# Nanobody design against a phage protein

Target, a phage protein (possibly one domain of it): MNPNELMDKLDMCIAALTKGNIQLKTLGLKKAESERVYRIALAKKIFSLKMDKVQVSLIRDLSRGDQEISRLRLERDIANNDYYVCKSSMENIKVEIEILRSKLVWLRNELGIS

Starting nanobody (VHH): QVQLQESGGGLVQAGGSLRLSCAASGRTDSILIMGWFRQAPGKEREFVAAILWPVDITNYADSVKGRFTISRDNAKNTVYLQMNSLKPEDTAVYYCAAVVKSDDSGDLLYWGQGTQVTVSS

The predicted pose of the binder on its target:
């Protein structure tokens, strides 16, 4: 086990986690905003269909099949995926940091340094 | 078991640009972070830039921020370093590095062979 490479890996993981946590906040806000925009637009479309006396049994399909609603749903789904991919990557990095900390403790004990 | 192949180094005048490439092969599914380090003659190796895989979160050394851009190509498992506004102090051997998930092999990092970048006045 090379101590210099252990430290290099740890430094890179810590830097990635720091930037990733900032990005996760940004992605979370984008996810929340895209959900809000989609839900508002969908509700307005459903209301419009009810005002036009569209048959109740058709409203779900017609509202969700609308081109603008479908576009906003895609944007929401992309923002959601981006958030969870970033979150999963951050959790992988946290696991690596914990493993590296354990290896550092072991290495310090192996060398007999206090 | 990750192999890294660098390319794109060379001689360039100050103010010029170069683009380095690093292609990864082998167990690329184990890669967490790819990045670049550099070592000038008589100096210690220093961090340049890194990119988190697959989410494209990037980090840069202060000395290269705004001049260098790291990016990747998912389809080719390749990382690029676009170096603009090059200065003589950027002269170094540039090494690609891959940080991998811990496994029972004990390997921590994988390194490329290095590519020389020389920036003339």
């Amino acid at each position: 086990m090379n101590p210099n490479e252990l430290m290099d890996k740890l430094d890179m993981c810590i830097a990635a986690l720091t930037k990733g946590n900032i990005q996760l906040k940004t992605l979370g806000l984008k996810k929340a905003e895209s959900e809000r925009v989609y839900r508002i637009a969908l509700a307005k479309k459903i209301f419009s269909l009810k005002m036009d006396k569209v048959q109740v049994s058709l409203i779900r399909d017609l509202s969700r099949g609308d081109q603008e609603i479908s576009r906003l749903r895609l944007e929401r789904d992309i923002a959601n995926n981006d958030y969870y991919v970033c979150k999963s990557s951050m959790e992988n990095i946290k696991v690596e940091i914990e493993i590296l900390r354990s290896k550092l403790v072991w290495l310090r004990n192996e060398l007999g340094i206090s | 078991q990750v192999q890294l192949q660098e390319s794109g180094g060379g001689l360039v005048q100050a103010g010029g640009s170069l683009r380095l490439s690093c292609a990864a092969s082998g167990r690329t599914d184990s890669i967490l972070i790819m990045g670049w380090f550099r070592q000038a003659p008589g100096k210690e190796r220093e961090f340049v830039a890194a990119i988190l895989w697959p989410v494209d979160i990037t980090n840069y050394a202060d000395s290269v921020k705004g001049r260098f851009t790291i990016s990747r190509d998912n389809a080719k498992n390749t990382v690029y370093l676009q170096m603009n506004s090059l200065k003589p102090e950027d002269t170094a051997v540039y090494y690609c590095a891959a940080v991998v998930k811990s496994d029972d092999s004990g390997d921590l990092l994988y390194w490329g062979q290095g590519t020389q970048v020389t920036v003339s006045s």

Residues are numbered sequentially along each chain, without an antibody numbering scheme. All structures and binding outcomes here are computer predictions, and none has been measured.

The site on the target is largely helical. One stretch runs from E5 to Q23 and another from V85 to K103, and together they present nonpolar residues such as M12, A16 and I93 alongside charged ones such as D8, K9 and E96. In the starting nanobody, CDR1 lies across both stretches, CDR2 reaches target K19 and V85, and CDR3 covers K9 and E96. This design is the first running best.

## 1. L108->P

Computed binding goes up with L108->P in CDR3. The leucine rests against target E5, L6 and K9, whereas the proline only grazes K9. Elsewhere, binder F47 meets target A15 and binder L52 reaches A16 and S89, while the backbone hydrogen bond from binder V100 to K9 is lost.

Since position 108 itself gives up contact, the benefit may come from proline restricting the loop backbone and letting the nanobody settle differently. This design becomes the running best.

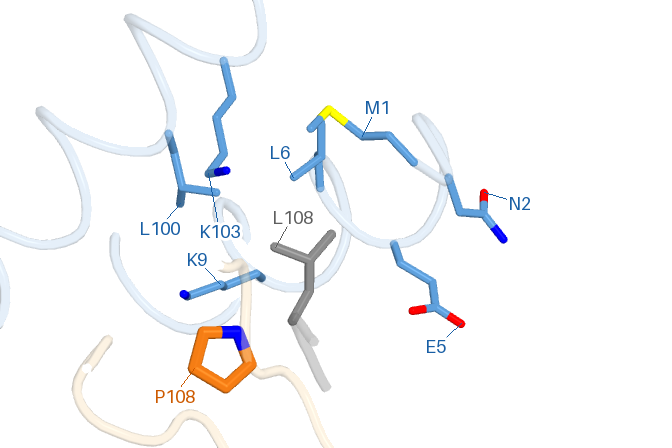
L108->P near target E5, L6 and K9, with the old side chain in gray, the new one in orange and target residues in blue. Here and below, any dashes link polar atoms that lie close in one sampled model; only those that persist from model to model count as bonds in the text.

## 2. P54->R + I57->L

Pairing P54->R with I57->L in CDR2 makes predicted binding much weaker. In the running best, P54 sits against target V85, and I57 lies along K19, G20 and Q23. The variant cannot be placed reliably, so its contacts are unknown.

Arginine brings a long, charged side chain to a nonpolar contact, and leucine alters the shape presented to the helix. This design alone cannot separate the two effects, and both changes are dropped.

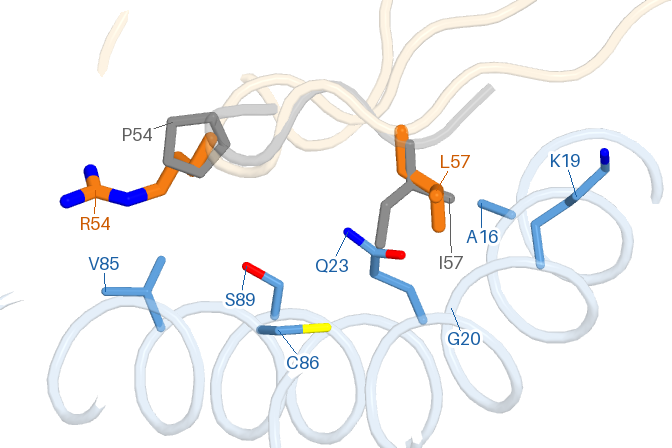
P54->R + I57->L with target K19, G20, Q23 and V85.

## 3. I57->L

On its own, I57->L sends computed binding sharply down. Leucine keeps target K19 and Q23 but loses G20. Binder N59 trades its contact with K19 for a hydrogen bond to T18, and binder L32 and F47 part from target E96 and M12, respectively.

Glycine leaves a hollow on a helix surface, and isoleucine, which branches closer to the backbone than leucine, may fit it better. This change could be enough to account for the previous result, leaving the effect of arginine at 54 unknown. I57 stays.

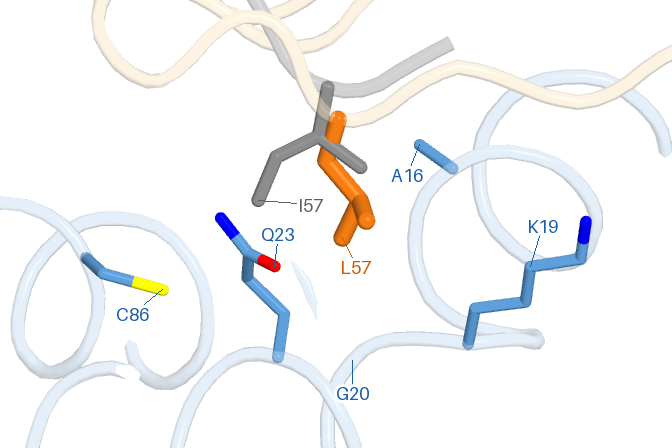
I57->L beside target K19, G20 and Q23.

## 4. I57->T + V100->H

Predicted binding is far weaker for I57->T in CDR2 together with V100->H in CDR3. Before the changes, I57 covers target K19, G20 and Q23, and V100 only brushes K9 and E96. Afterwards there is no dependable model of the complex.

Threonine branches like isoleucine but is shorter and polar, so it may cover the G20 hollow poorly. The bulkier histidine could also disturb CDR3. Neither change is kept.

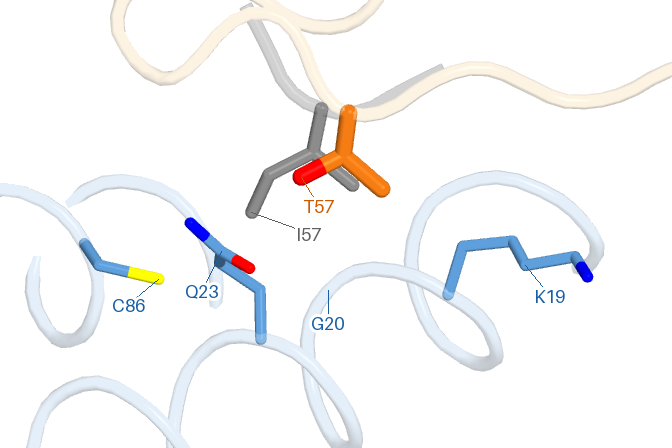
I57->T with target K19, G20, Q23 and C86.

## 5. S105->Q

With S105->Q in CDR3, computed binding goes down. Neither serine nor glutamine holds a lasting contact with the target, and the one difference noted is that binder F47 leaves target M12. The contacts do not explain this result well, though an effect on loop shape is possible. The running best is unchanged.

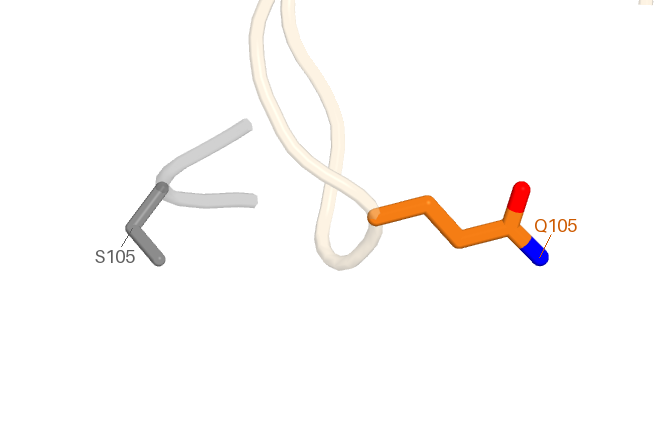
S105->Q, with the old binder laid onto the new pose and no target residue close enough to draw.

## 6. V99->I

V99->I in CDR3 leaves predicted binding about the same. Both side chains lie against target K9 and M12. Around them, binder L32 shifts from N92 to I93, F47 picks up D11, and the D107 backbone forms a hydrogen bond to K9, while I33 loses C13 and A16.

The extra carbon seems to be accommodated, with gains and losses roughly cancelling. The running best keeps valine.

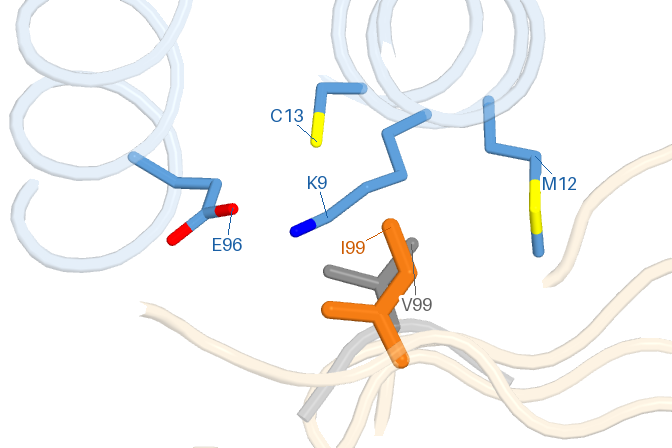
V99->I next to target K9, M12, C13 and E96.

## 7. V99->L

Computed binding also holds roughly level with V99->L. Leucine retains target K9 but exchanges M12 for E96. Binder S102 loses its hydrogen bonds to E96, and L32 loses touch with that residue too. Binder F47 gains D11, and D107 gains a backbone hydrogen bond to K9 while coming close to the like charge of E96.

Position 99 appears to tolerate several aliphatic shapes, without either alternative offering an advantage. Valine stays.

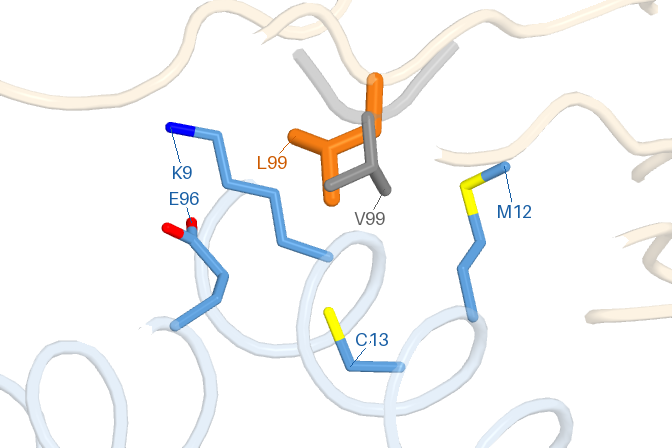
V99->L among target K9, M12, C13 and E96.

## 8. P54->L + G106->V

Predicted binding is stronger when P54->L in CDR2 joins G106->V in CDR3. Glycine 106 hardly reaches target K103, but valine nestles against M1, I99 and K103. At 54, proline's contact with V85 gives way to leucine's light touch on V85 and S89.

Binder L52 moves from S89 to M90, V99 adds C13, and the D107 backbone bonds to K9, while L109 loses E5. The nonpolar surface covered by V106 is a plausible source of the gain, although neither change is tested alone. Both enter the running best.

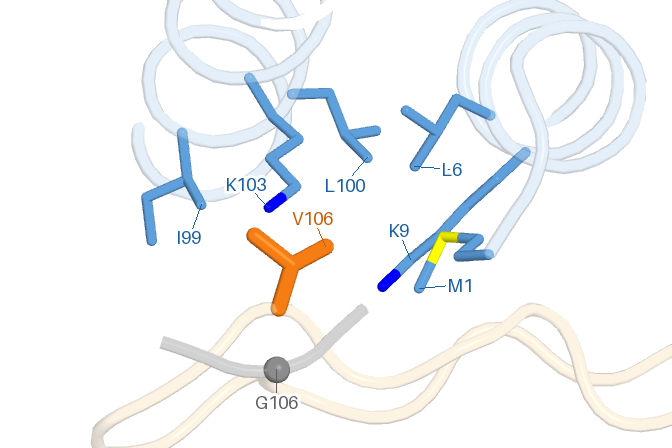
G106->V facing target M1, I99 and K103.

## 9. I33->T

Computed binding falls steeply after I33->T in CDR1. Isoleucine sits among target M12, C13, A16 and I93, bridging the two helical stretches. With threonine, the prediction does not settle on a trustworthy complex.

A smaller side chain bearing a hydroxyl probably underfills this hydrophobic patch and buries a polar group without a good partner. I33 is retained.

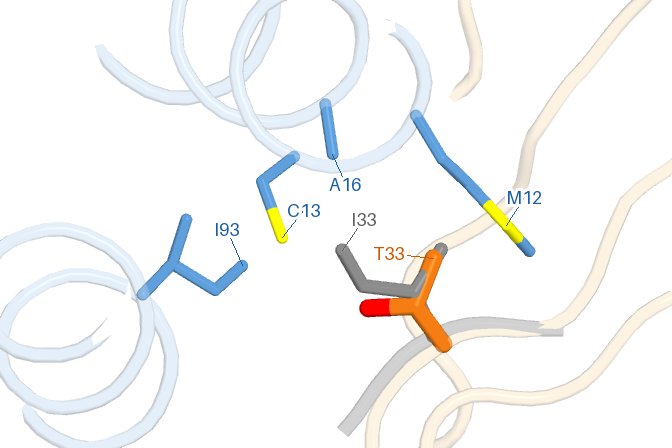
I33->T at target M12, C13, A16 and I93.

## 10. L54->N + K101->R

The combination of L54->N in CDR2 and K101->R in CDR3 gives weaker predicted binding. Old and new residues alike make only glancing contact, 54 with target V85 and S89, and 101 with N92 and E96. Binder P108 gains E5, but L52 loses M90, V99 loses C13 and V106 loses M1.

These nonpolar losses suggest a slightly different seating, which cannot be assigned to either change. The pair is set aside.

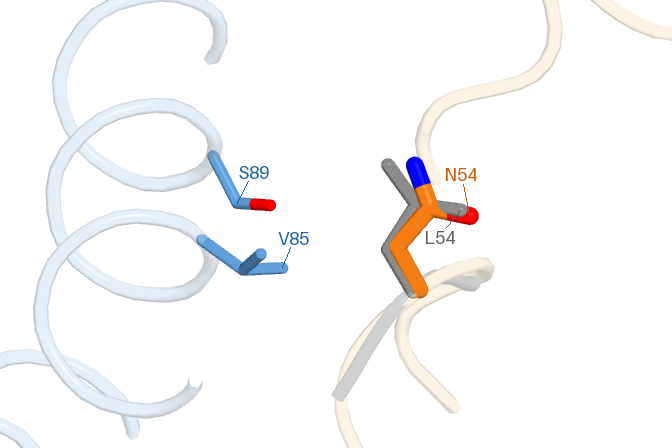
L54->N near target V85 and S89.

## 11. T58->E + K101->S

There is little difference in computed binding with T58->E in CDR2 plus K101->S in CDR3. Position 58 goes from skimming target K19 to forming a backbone hydrogen bond with it, an interaction that need not involve the glutamate's charge. Serine 101 remains marginally in touch with E96 and no longer reaches N92.

Binder V100 regains its backbone bond to K9. Against that, the salt bridge from binder R45 to target D8 goes, as do the contacts of F47 with A15 and L52 with M90. The exchanges appear to balance, and the running best stands.

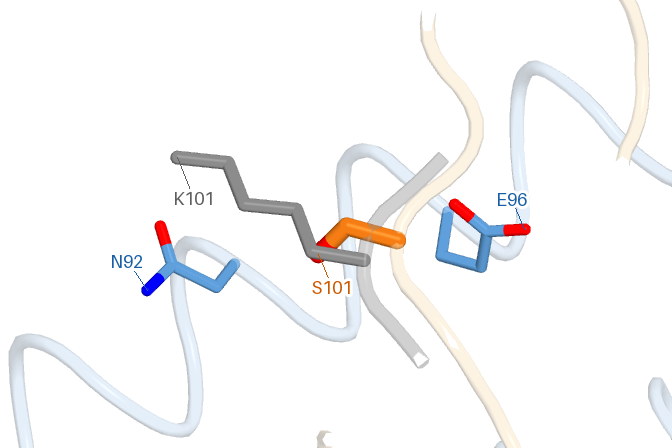
K101->S beside target N92 and E96.

## 12. L109->Q

L109->Q in CDR3 lowers computed binding. Leucine lies across target D8, K9 and M12, while glutamine leaves them and merely brushes E5. Binder T58 gains a backbone bond to K19 and W111 gains contact with E5, but F47, L52 and I57 lose A15, M90 and G20, respectively.

Leucine likely suits this spot because it covers methionine and the carbon portions of the charged side chains, a job that a polar amide does less well. L109 stays.

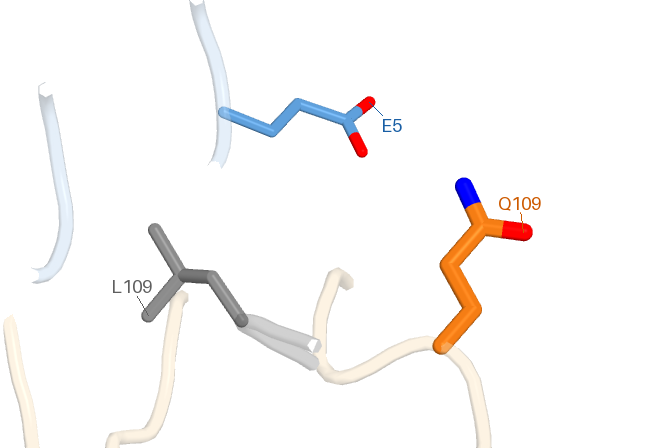
L109->Q near target E5, with the old binder laid onto the new pose.

## 13. I33->Y + L52->Y

Introducing I33->Y in CDR1 and L52->Y in CDR2 leaves predicted binding much weaker. The original residues share target A16 and I93, with I33 also touching M12 and C13, and L52 touching M90. No credible placement emerges for the variant.

The large rings may crowd a patch fitted by compact aliphatic side chains, though either tyrosine could be responsible. Neither is carried forward.

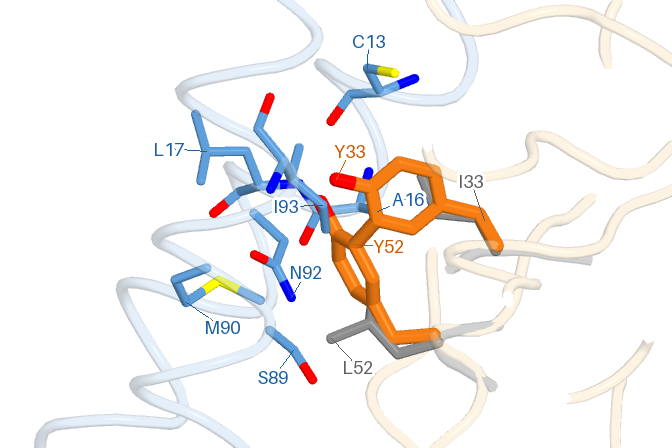
I33->Y + L52->Y near target C13, A16, M90 and I93, with the variant laid onto the earlier design's pose.

## 14. L52->I + S105->N

Computed binding goes up for L52->I in CDR2 combined with S105->N in CDR3. Isoleucine keeps target A16 and I93 and gives up M90. Asparagine, like the serine before it, has no persistent target contact.

Binder L32 gains I93, and the backbones of T58 and V100 bond to K19 and K9, respectively. The R45 salt bridge to D8 is lost, along with F47's contact with A15 and N59's hydrogen bond to the A15 backbone. A better fit at 52 or an altered CDR3 loop could underlie the gain, and the pairing leaves this open. Both changes join the running best.

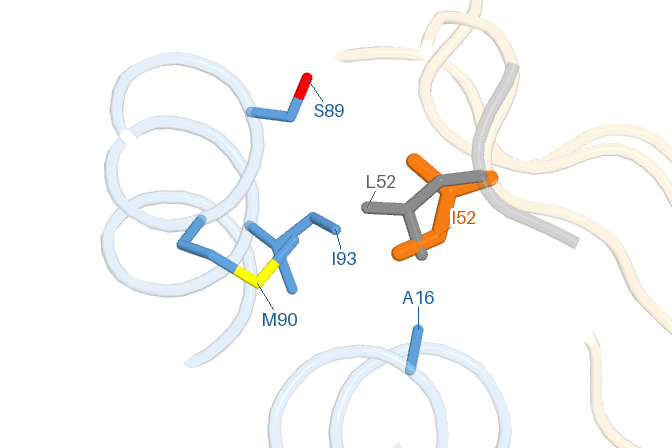
L52->I with target A16, S89, M90 and I93.

## 15. S102->D + L109->D

A large drop in computed binding follows S102->D + L109->D, both in CDR3. In the running best, S102 hydrogen-bonds to target E96 through side chain and backbone and touches I99, while L109 covers D8, K9 and M12. The variant's position is too uncertain to read contacts from.

Each aspartate would put a negative charge near an acidic target residue, 102 by E96 and 109 by D8. Repulsion and the loss of leucine's nonpolar surface are both plausible causes. The changes are discarded.

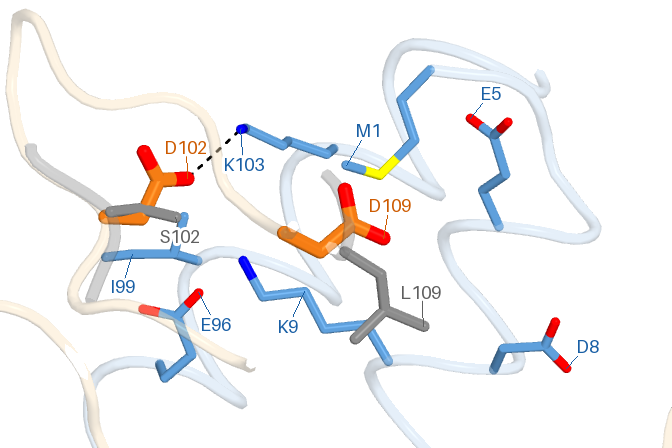
S102->D + L109->D near target D8, K9, E96 and I99.

## 16. I52->V + S102->I

Predicted binding is weaker with I52->V in CDR2 and S102->I in CDR3. Valine keeps target A16 and I93 and adds M90. Isoleucine 102 has no stable contact, so the serine's bonds to E96 and its contact with I99 vanish.

Binder V100 also loses its bond to K9, and V106 leaves K103. The R45 salt bridge to D8 returns, F47 meets M12 and K101 bonds to N92, evidently without compensating. Loss of the serine's anchoring is the likelier explanation, but it is not isolated. The running best remains as it was.

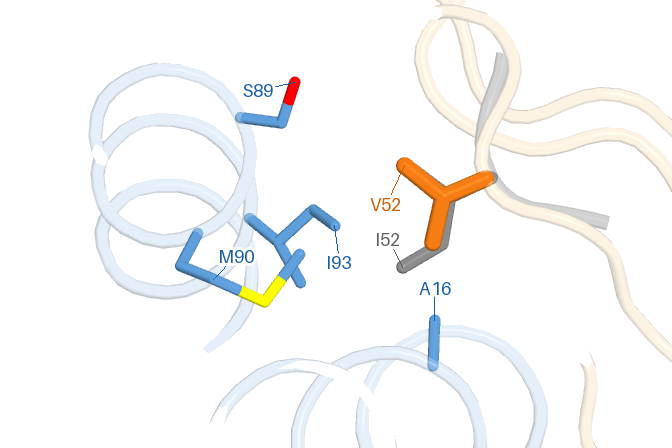
I52->V with target A16, S89, M90 and I93.

## The overall best

Design 14 is the overall best, carrying L52->I + P54->L + S105->N + G106->V + L108->P. Its predicted binding is much stronger than that of the start, and its interface is modelled with confidence.

Final sequence: QVQLQESGGGLVQAGGSLRLSCAASGRTDSILIMGWFRQAPGKEREFVAAIIWLVDITNYADSVKGRFTISRDNAKNTVYLQMNSLKPEDTAVYYCAAVVKSDDNVDPLYWGQGTQVTVSS

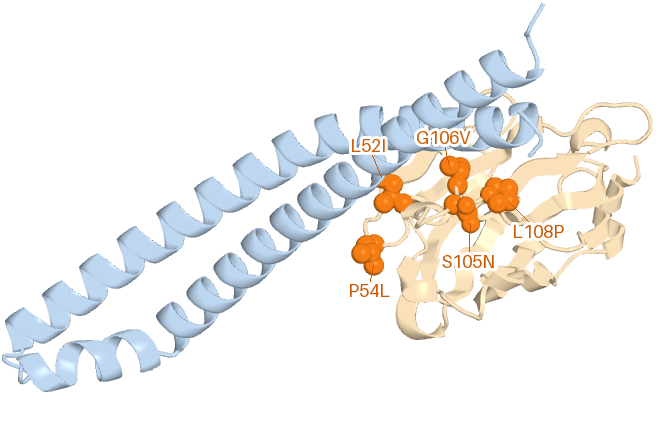
The whole final complex, with the target in pale blue, the binder in pale orange and side chains that differ from the start as orange spheres.

## What this target wants

The predictions favor compact aliphatic side chains over the patch formed by target M12, C13, A16 and I93, with isoleucine at binder 33 and 52 and L32 alongside. They also favor isoleucine at 57 over target G20, where even leucine is costly, and leucine at 109 over D8, K9 and M12. Position 99 accepts valine, isoleucine or leucine.

In CDR3, the favored arrangement has a small hydrogen-bonding serine at 102 facing target E96, valine at 106 against K103, and proline at 108. Backbone hydrogen bonds to target K9 and K19 accompany these contacts, while the salt bridge from binder R45 to D8 appears dispensable.

The predictions argue against polar replacements at 33 and 109. On the less certain evidence of paired changes, they also disfavor threonine at 57, large aromatics at 33 and 52, and acidic side chains next to target D8 and E96.